Biochemist: What surface does the binder cover on this DUF4279 domain-containing protein from Gammaproteobacteria?

The target sequence is: MTIKSRETPVNPDYPTCDECYANLMIYPKYIHPDEVSSLLQLEPTKKNIVGTKITSSSGRTREIKIAGWLLSSENYVNSKDIRDHLDWLLNKISKSSEGLKQLQNTDKVTMRIDCVWRSIAWHGGPTLWPEQMKIMSDLGLECSFDIYFVGEE

The starting 68-residue minibinder is: MLDKYEGITLEEAVKKLAEELKEFRKEQPHPFPDEFEHNGKEYEALVKYGPKPIQLFVDGKVYEYNYN

The two are predicted to dock like this:
């Protein structure tokens, strides 16, 4: 039976949201990002390999010092409702629970789900349902919110 | 190899790191943990590229610097 009495239904045009997306962010320390991909059986949308040089638009270079593995809903989910982005992300990573647990038991490895949420106003914020929270809890994943407000008040 | 800062305050060291990192907003996924050394002690800086300031979270404090 589907619960029909929820206060905040999913809305791809969620009020006050300009843009949002959800990321699984893994900082695997001594594990190469390609090994993270193998453990999770997932490809990242972006990865940082230690020793790789990045170049700014002004021509300055910096060596990457921290390994990183990022799987982002950005450009894959067309919705202003963070729940659509979380559902996409959690569906992909829930199949990797064993690999996630192995990484979580590895010294110095850190990870989180990070939700970017950009407001069109001086106020706002995302809504989560218990189902998203339960999946993140079952997977042992901390969830952070990086919320940006526009305008002066 | 960590960025190393000696003979200045921690606040000045964080400012110098932020100044370098400003240039890589498009190239680096964030938030990310960075590391630096100040007077022989290692610090972690969580780096966020906000729309108006870059933010560095170090030792429970937030340091913010505008991009210009």

Structural biologist: Mostly strands and their adjoining loops. The binder's first helix lies along target residues Ile54 to Arg62, while its loops and strands reach target Met25, Tyr27, Ile66 and Asp146. All the structures and binding effects we discuss are computed, not measured.

Biochemist: Each candidate edits the parent, the best binder so far. What does Asp3→Asn do?

Structural biologist: Asp3, in a loop, forms salt bridges with target Arg62 and Lys65. Computed binding holds about steady, so the parent stays. Asn3 hydrogen-bonds to Lys65, which may compensate for the lost charge.

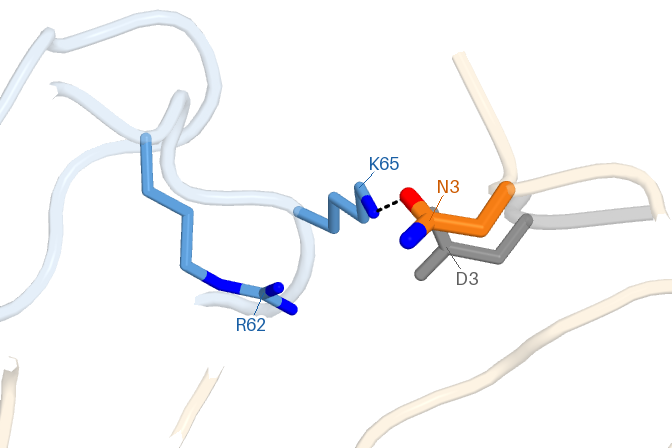
Asp3→Asn beside target Arg62 and Lys65, with the old side chain gray, the new orange and target residues blue. Here and below, any dashes link polar atoms that lie close in one sampled model; the text goes by what most predictions agree on, which may be fewer bonds.

Biochemist: And Pro29→Ser, in the loop after the helix?

Structural biologist: Pro29 rests against target Lys46, Asn48 and Leu70. The candidate scores about level with the parent. Ser29 makes no lasting contact, but binder His30 takes over Lys46 and Leu70, perhaps covering the loss.

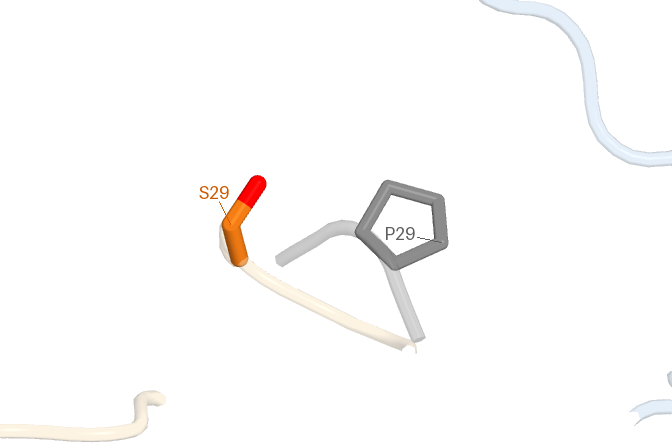
Pro29→Ser, with the old binder overlaid on the new pose and no target residue near enough to draw.

Biochemist: What about Pro33→Asp, in the first strand?

Structural biologist: Pro33 sits against target Tyr27. The prediction hardly moves. Asp33 only grazes target Tyr27 and Ile66, and binder Pro31 and Phe32 lose packing, so the contacts don't explain the tie.

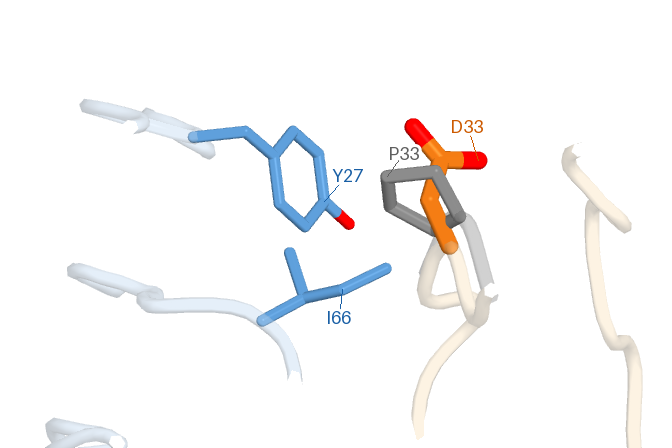
Pro33→Asp with target Tyr27 and Ile66.

Biochemist: Asp34→Arg together with Glu35→Ala?

Structural biologist: On that strand, Asp34 pairs with target Arg62, while Glu35 pairs with target Lys29 and touches Ile66. Computed binding is essentially unchanged. Those salt bridges go, but Ala35 keeps Ile66, and new contacts from binder Gln28 and His30 may compensate.

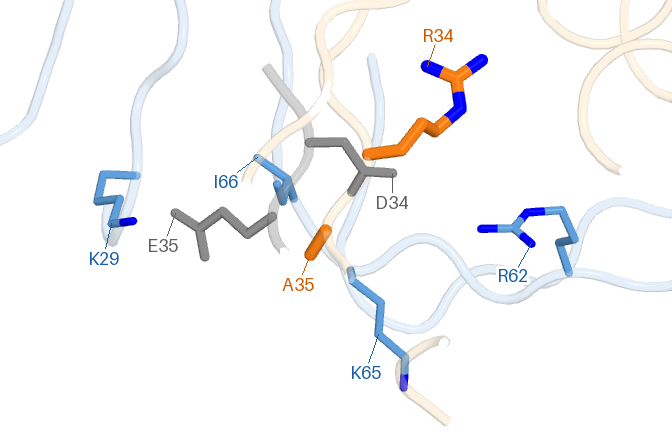
Asp34→Arg and Glu35→Ala with target Lys29, Arg62, Lys65 and Ile66.

Biochemist: How does Leu21→Gly fare?

Structural biologist: Leu21, in the helix, leans on target Arg62. Computed binding goes down, and the binder can't be placed reliably. Glycine probably both removes that packing and loosens the helix.

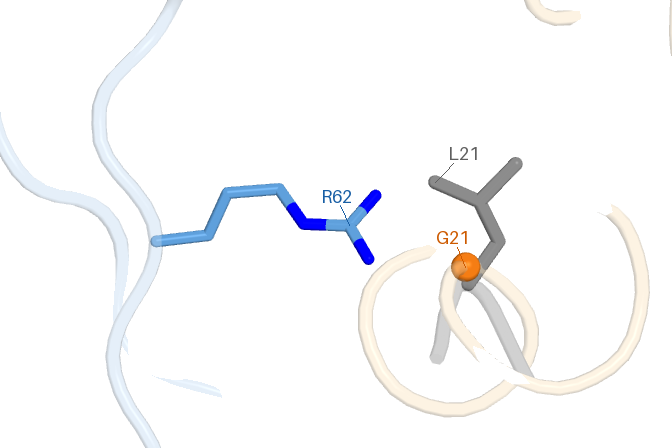
Leu21→Gly with target Arg62.

Biochemist: And Leu46→Phe, in the second strand?

Structural biologist: Leu46 has no consistent partner on the target. This candidate comes out ahead in the prediction and becomes the parent. Phe46 reaches target Tyr27, suggesting that the larger aromatic side chain spans a gap leucine cannot. Binder Asp34 also gains a salt bridge to target Lys65.

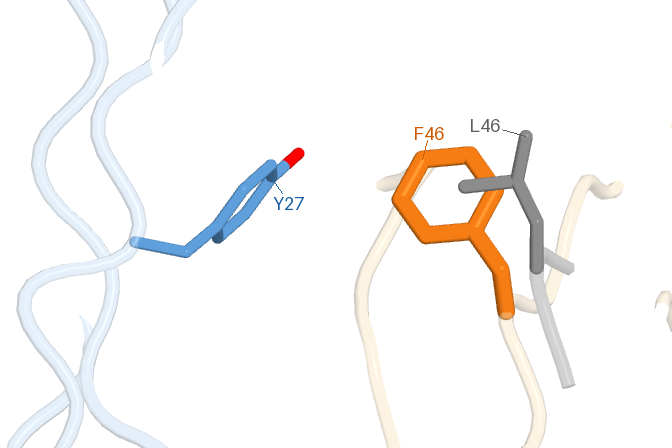
Leu46→Phe with target Tyr27.

Biochemist: What does Glu35→Val do?

Structural biologist: In this parent, Glu35 only brushes target Lys29, Lys65 and Ile66. Computed binding goes up, and the edit is kept. Val35 nestles against Lys65, and binder Glu44 meets target Ile66. Valine favors strands and plausibly suits lysine's hydrocarbon stem.

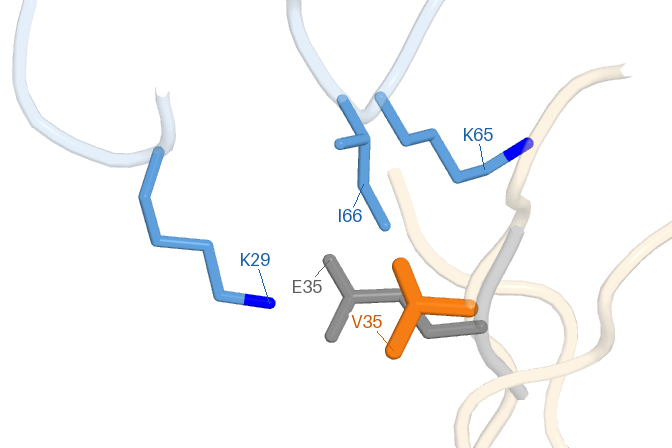
Glu35→Val with target Lys29, Lys65 and Ile66.

Biochemist: Gln55→Glu, in the third strand?

Structural biologist: Gln55 makes no sustained target contact. The candidate scores below the parent. Glu55 finds no partner either, and although binder Glu27 shifts from target Ser56 to Ile54, the contacts offer no clear cause.

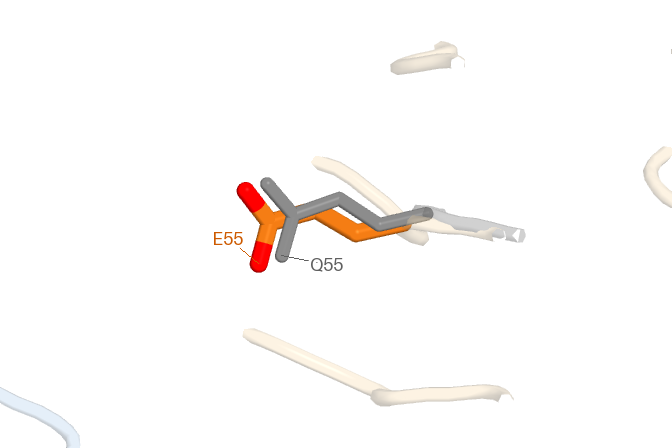
Gln55→Glu, with no target residue near enough to draw.

Biochemist: What about Glu20→Lys, His30→Gln and Gly50→Val together?

Structural biologist: Helical Glu20 pairs with target Arg60 and touches Arg62. In the loops, His30 contacts target Asn48 and Leu70, and Gly50 skims target Tyr148. Computed binding goes down sharply, with no dependable placement. Lysine facing arginines could be repulsive, but no single edit can be blamed.

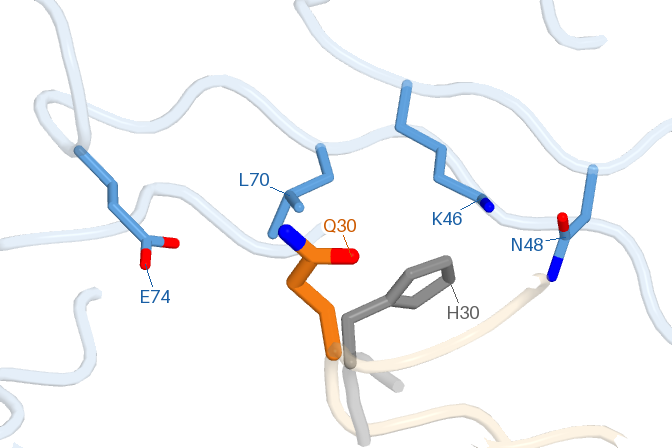
His30→Gln with target Lys46, Asn48, Leu70 and Glu74.

Biochemist: And Val35→Tyr?

Structural biologist: Val35 lies against target Lys65. The candidate comes out far behind in the prediction. Tyr35 meets target Ile66 instead, and binder Glu20 loses its bridge to target Arg60. The bulky ring may shift the binder where compact valine fits.

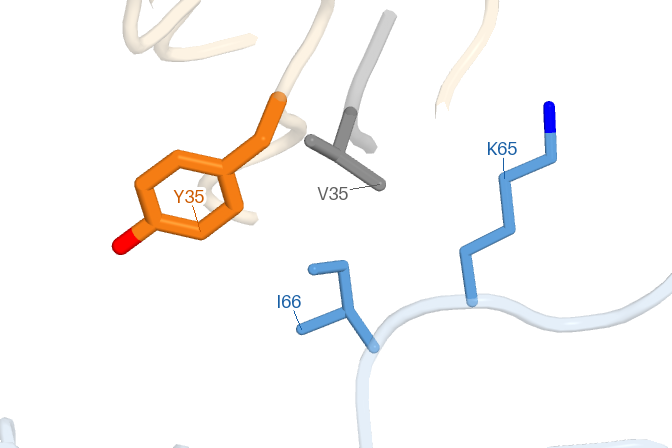
Val35→Tyr with target Lys65 and Ile66.

Biochemist: How about Asp34→Val?

Structural biologist: Asp34 now bridges target Arg62 and Lys65. Computed binding goes down a long way. Val34 scarcely reaches the target, and binder Asp3 also loses target Lys65. Lost charge pairing seems responsible, but only in context: arginine here is tolerated alongside Glu35→Ala in the starting binder.

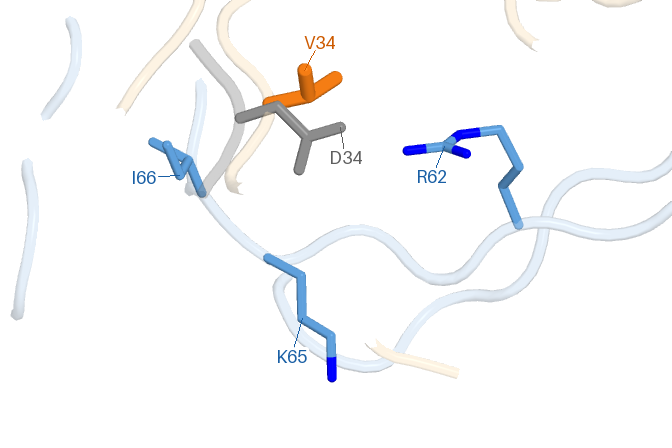
Asp34→Val with target Arg62, Lys65 and Ile66.

Biochemist: Glu27→Tyr with Glu44→Gly?

Structural biologist: Glu27, in the helix, touches target Thr55 and Ser56. Glu44, in the second strand, pairs with target Lys29 and contacts Ile66. The candidate scores far below the parent, and its docking is uncertain. Crowding by tyrosine or a strand loosened by glycine could each contribute.

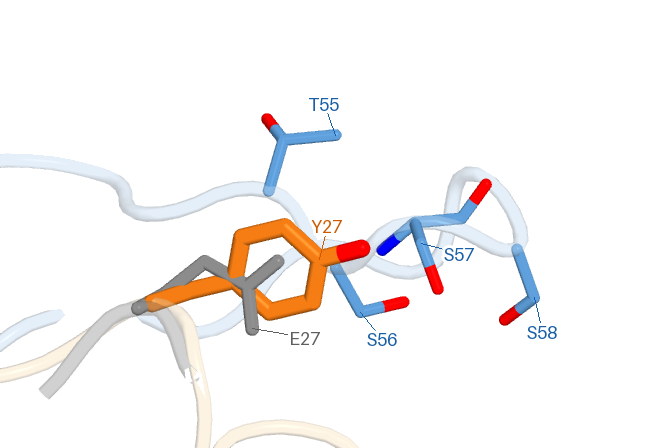
Glu27→Tyr overlaid on the parent's pose, with target Thr55, Ser56, Ser57 and Ser58.

Biochemist: What happens with Pro33→Lys plus Gln55→Glu?

Structural biologist: Pro33 contacts target Tyr27 and Ile66, while Gln55 has no steady partner. Computed binding goes up, and both edits carry forward. Lys33 keeps that packing and adds a hydrogen bond to target Thr110, whereas Glu55 sits near the like-charged target Asp146. Since Gln55→Glu alone scores below the same parent, lysine probably supplies the gain, with a long stem for packing and a polar tip.

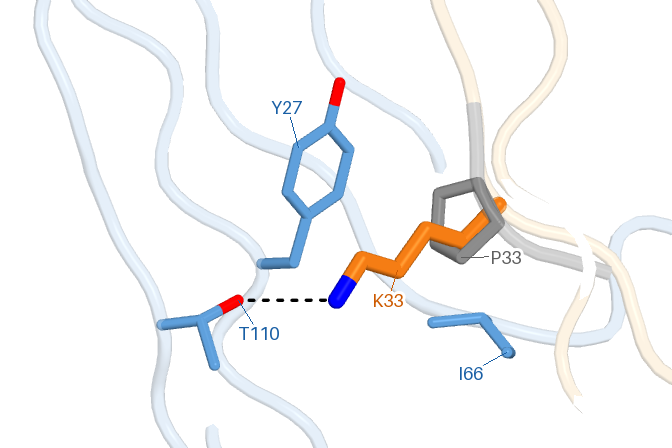
Pro33→Lys with target Tyr27, Ile66 and Thr110.

Biochemist: And Leu21→Pro?

Structural biologist: Leu21 still rests on target Arg62. This one comes out far behind in the prediction, without a trustworthy bound arrangement. Like glycine, proline removes leucine's packing and likely disrupts the helix.

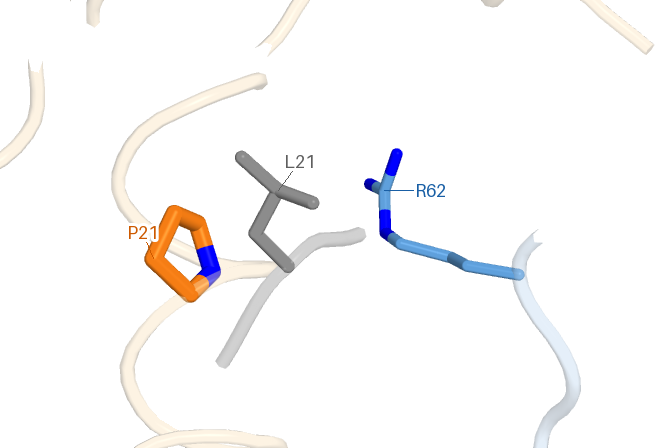
Leu21→Pro with target Arg62.

Biochemist: Phe24→Asp with Phe32→Asn?

Structural biologist: From the helix, Phe24 covers target Ile54 to Ser56 and Arg60 to Arg62. Phe32, in the first strand, merely grazes target Tyr27 and Asn48. Computed binding goes down steeply, and no reliable pose emerges. Losing Phe24's broad ring is the likelier cause, though the edits aren't separated.

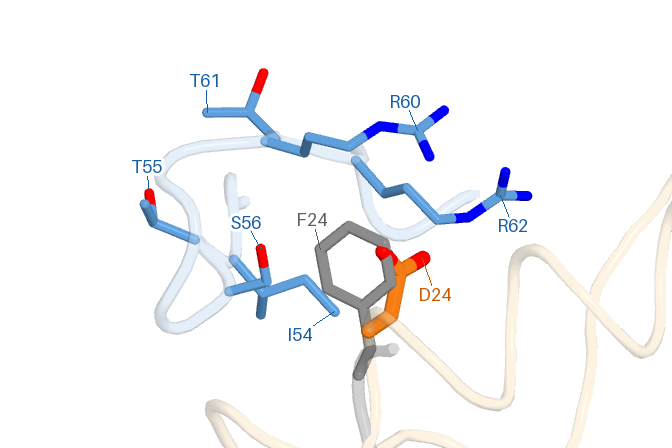
Phe24→Asp overlaid on the parent's pose, with target Ile54 to Ser56 and Arg60 to Arg62.

Biochemist: What about Gln28→Phe, Pro31→Ile and Lys33→Arg?

Structural biologist: In the loop, Gln28 touches target Ile54, and Pro31 touches target Met25 and makes a backbone hydrogen bond to Tyr27. Lys33 contacts target Tyr27, Ile66 and Thr110. The candidate scores far below the parent. Phe28 and Ile31 add packing, but the hydrogen bonds to Tyr27 and Thr110 vanish, and Arg33 approaches the like-charged target Arg112. Together, these costs may outweigh the added contact.

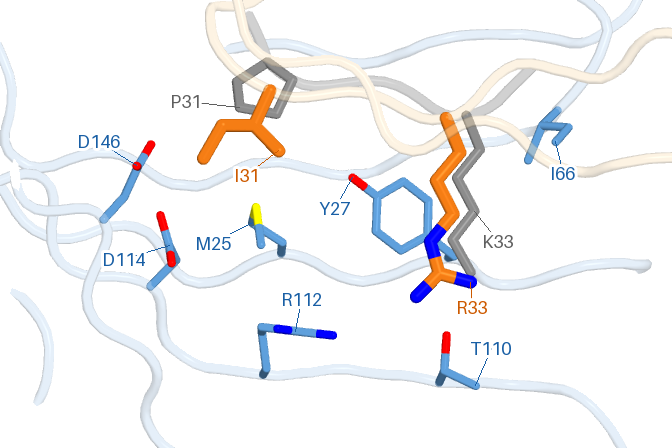
Pro31→Ile and Lys33→Arg with target residues including Met25, Tyr27, Thr110 and Arg112.

Biochemist: And Asp3→Arg, Phe24→Arg and Lys33→Arg?

Structural biologist: Asp3 pairs with target Arg62 and Lys65, Phe24 covers the target strands around Arg60, and Lys33 reaches target Thr110. Computed binding goes down heavily, leaving no convincing placement. Added positive charge probably suits this basic surface poorly, though each edit's share is unknown.

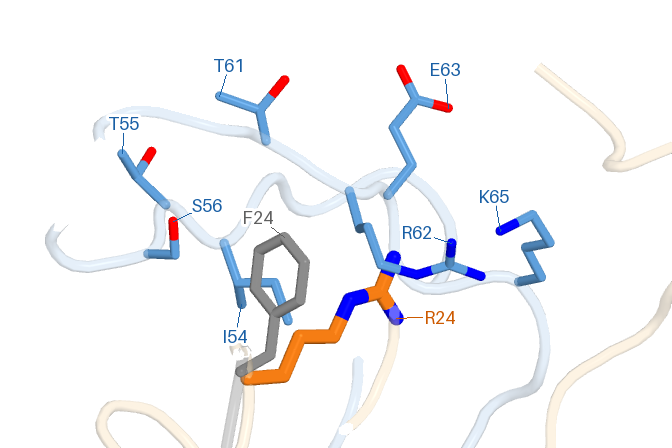
Phe24→Arg overlaid on the parent's pose, with target residues including Ile54, Arg62 and Lys65.

Biochemist: His30→Tyr with Phe32→Ile?

Structural biologist: His30 lies against target Lys46 and Leu70, while Phe32 only brushes target Tyr27 and Asn48. The prediction is roughly a tie, so the parent stays. Tyr30 adds a hydrogen bond to Asn48 and Ile32 remains peripheral. Binder Glu23 loses its bridge to target Arg60, possibly offsetting any gain.

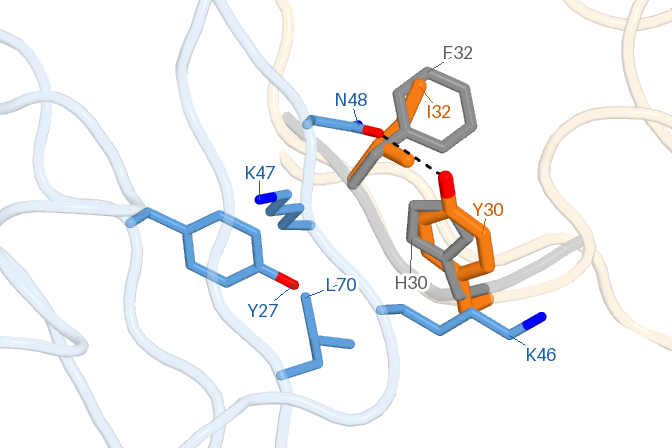
His30→Tyr and Phe32→Ile with target Tyr27, Lys46, Lys47, Asn48 and Leu70.

Biochemist: How about Glu23→Tyr, Glu42→Val and Lys52→Leu?

Structural biologist: Helical Glu23 hydrogen-bonds to target Ser56 and Ser58 and pairs with Arg60. Glu42, in the second strand, and Lys52, in a loop, lack steady target contacts. The candidate comes out ahead in the prediction, and all three edits are kept. Tyr23 lies against Arg60 and hydrogen-bonds to it, a pairing that suits an aromatic ring with a hydroxyl. Binder Gln28 gains target Asn48, and binder Pro51 gains target Arg118. Val42 and Leu52 still lack partners, but indirect effects are possible, so tyrosine can't take sole credit.

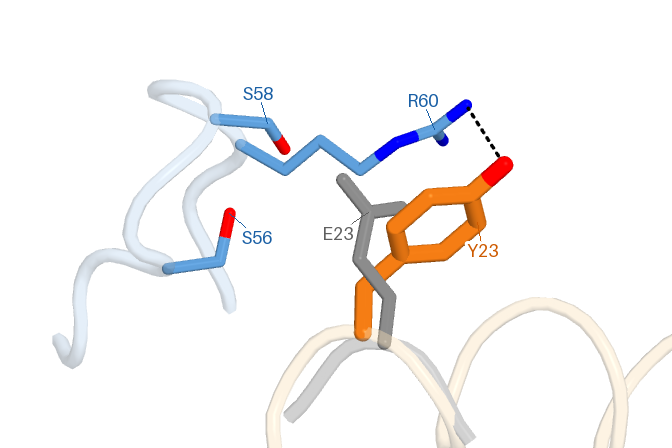
Glu23→Tyr with target Ser56, Ser58 and Arg60.

Biochemist: Which design is best overall?

Structural biologist: That one. It carries Glu23→Tyr, Pro33→Lys, Glu35→Val, Glu42→Val, Leu46→Phe, Lys52→Leu and Gln55→Glu, scores far above the start, and has a confidently predicted interface.

Its sequence is: MLDKYEGITLEEAVKKLAEELKYFRKEQPHPFKDVFEHNGKVYEAFVKYGPLPIELFVDGKVYEYNYN

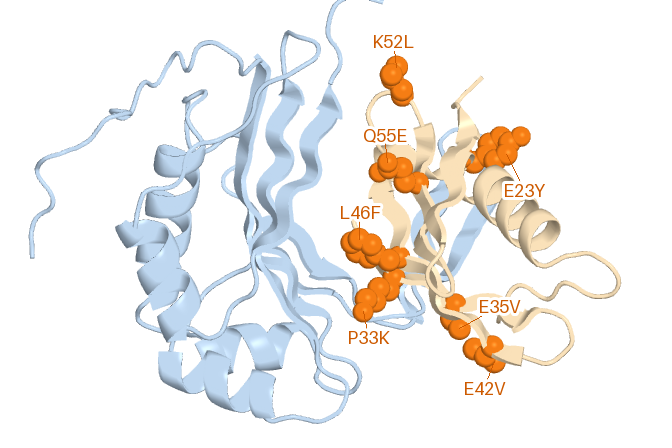
The final complex, with the target pale blue, the binder pale orange and side chains that differ from the start as orange spheres.

Biochemist: So what does this target want from a binder?

Structural biologist: The predictions favor an intact helix, with aromatic Phe24 spread across the target's strands, Leu21 on target Arg62 and Tyr23 on target Arg60. Acidic side chains at binder positions 3, 20 and 34 complement those arginines and target Lys65. Around target Tyr27, the predictions favor a phenylalanine at binder position 46 and a lysine at 33 that both packs and hydrogen-bonds, with compact valine nearby at 35.

They disfavor glycine or proline at binder position 21, tyrosine at 35 and valine at 34. Combinations that replace Phe24 with a charged residue, or bring more positive charge toward the target's arginines, also come out far behind in the prediction.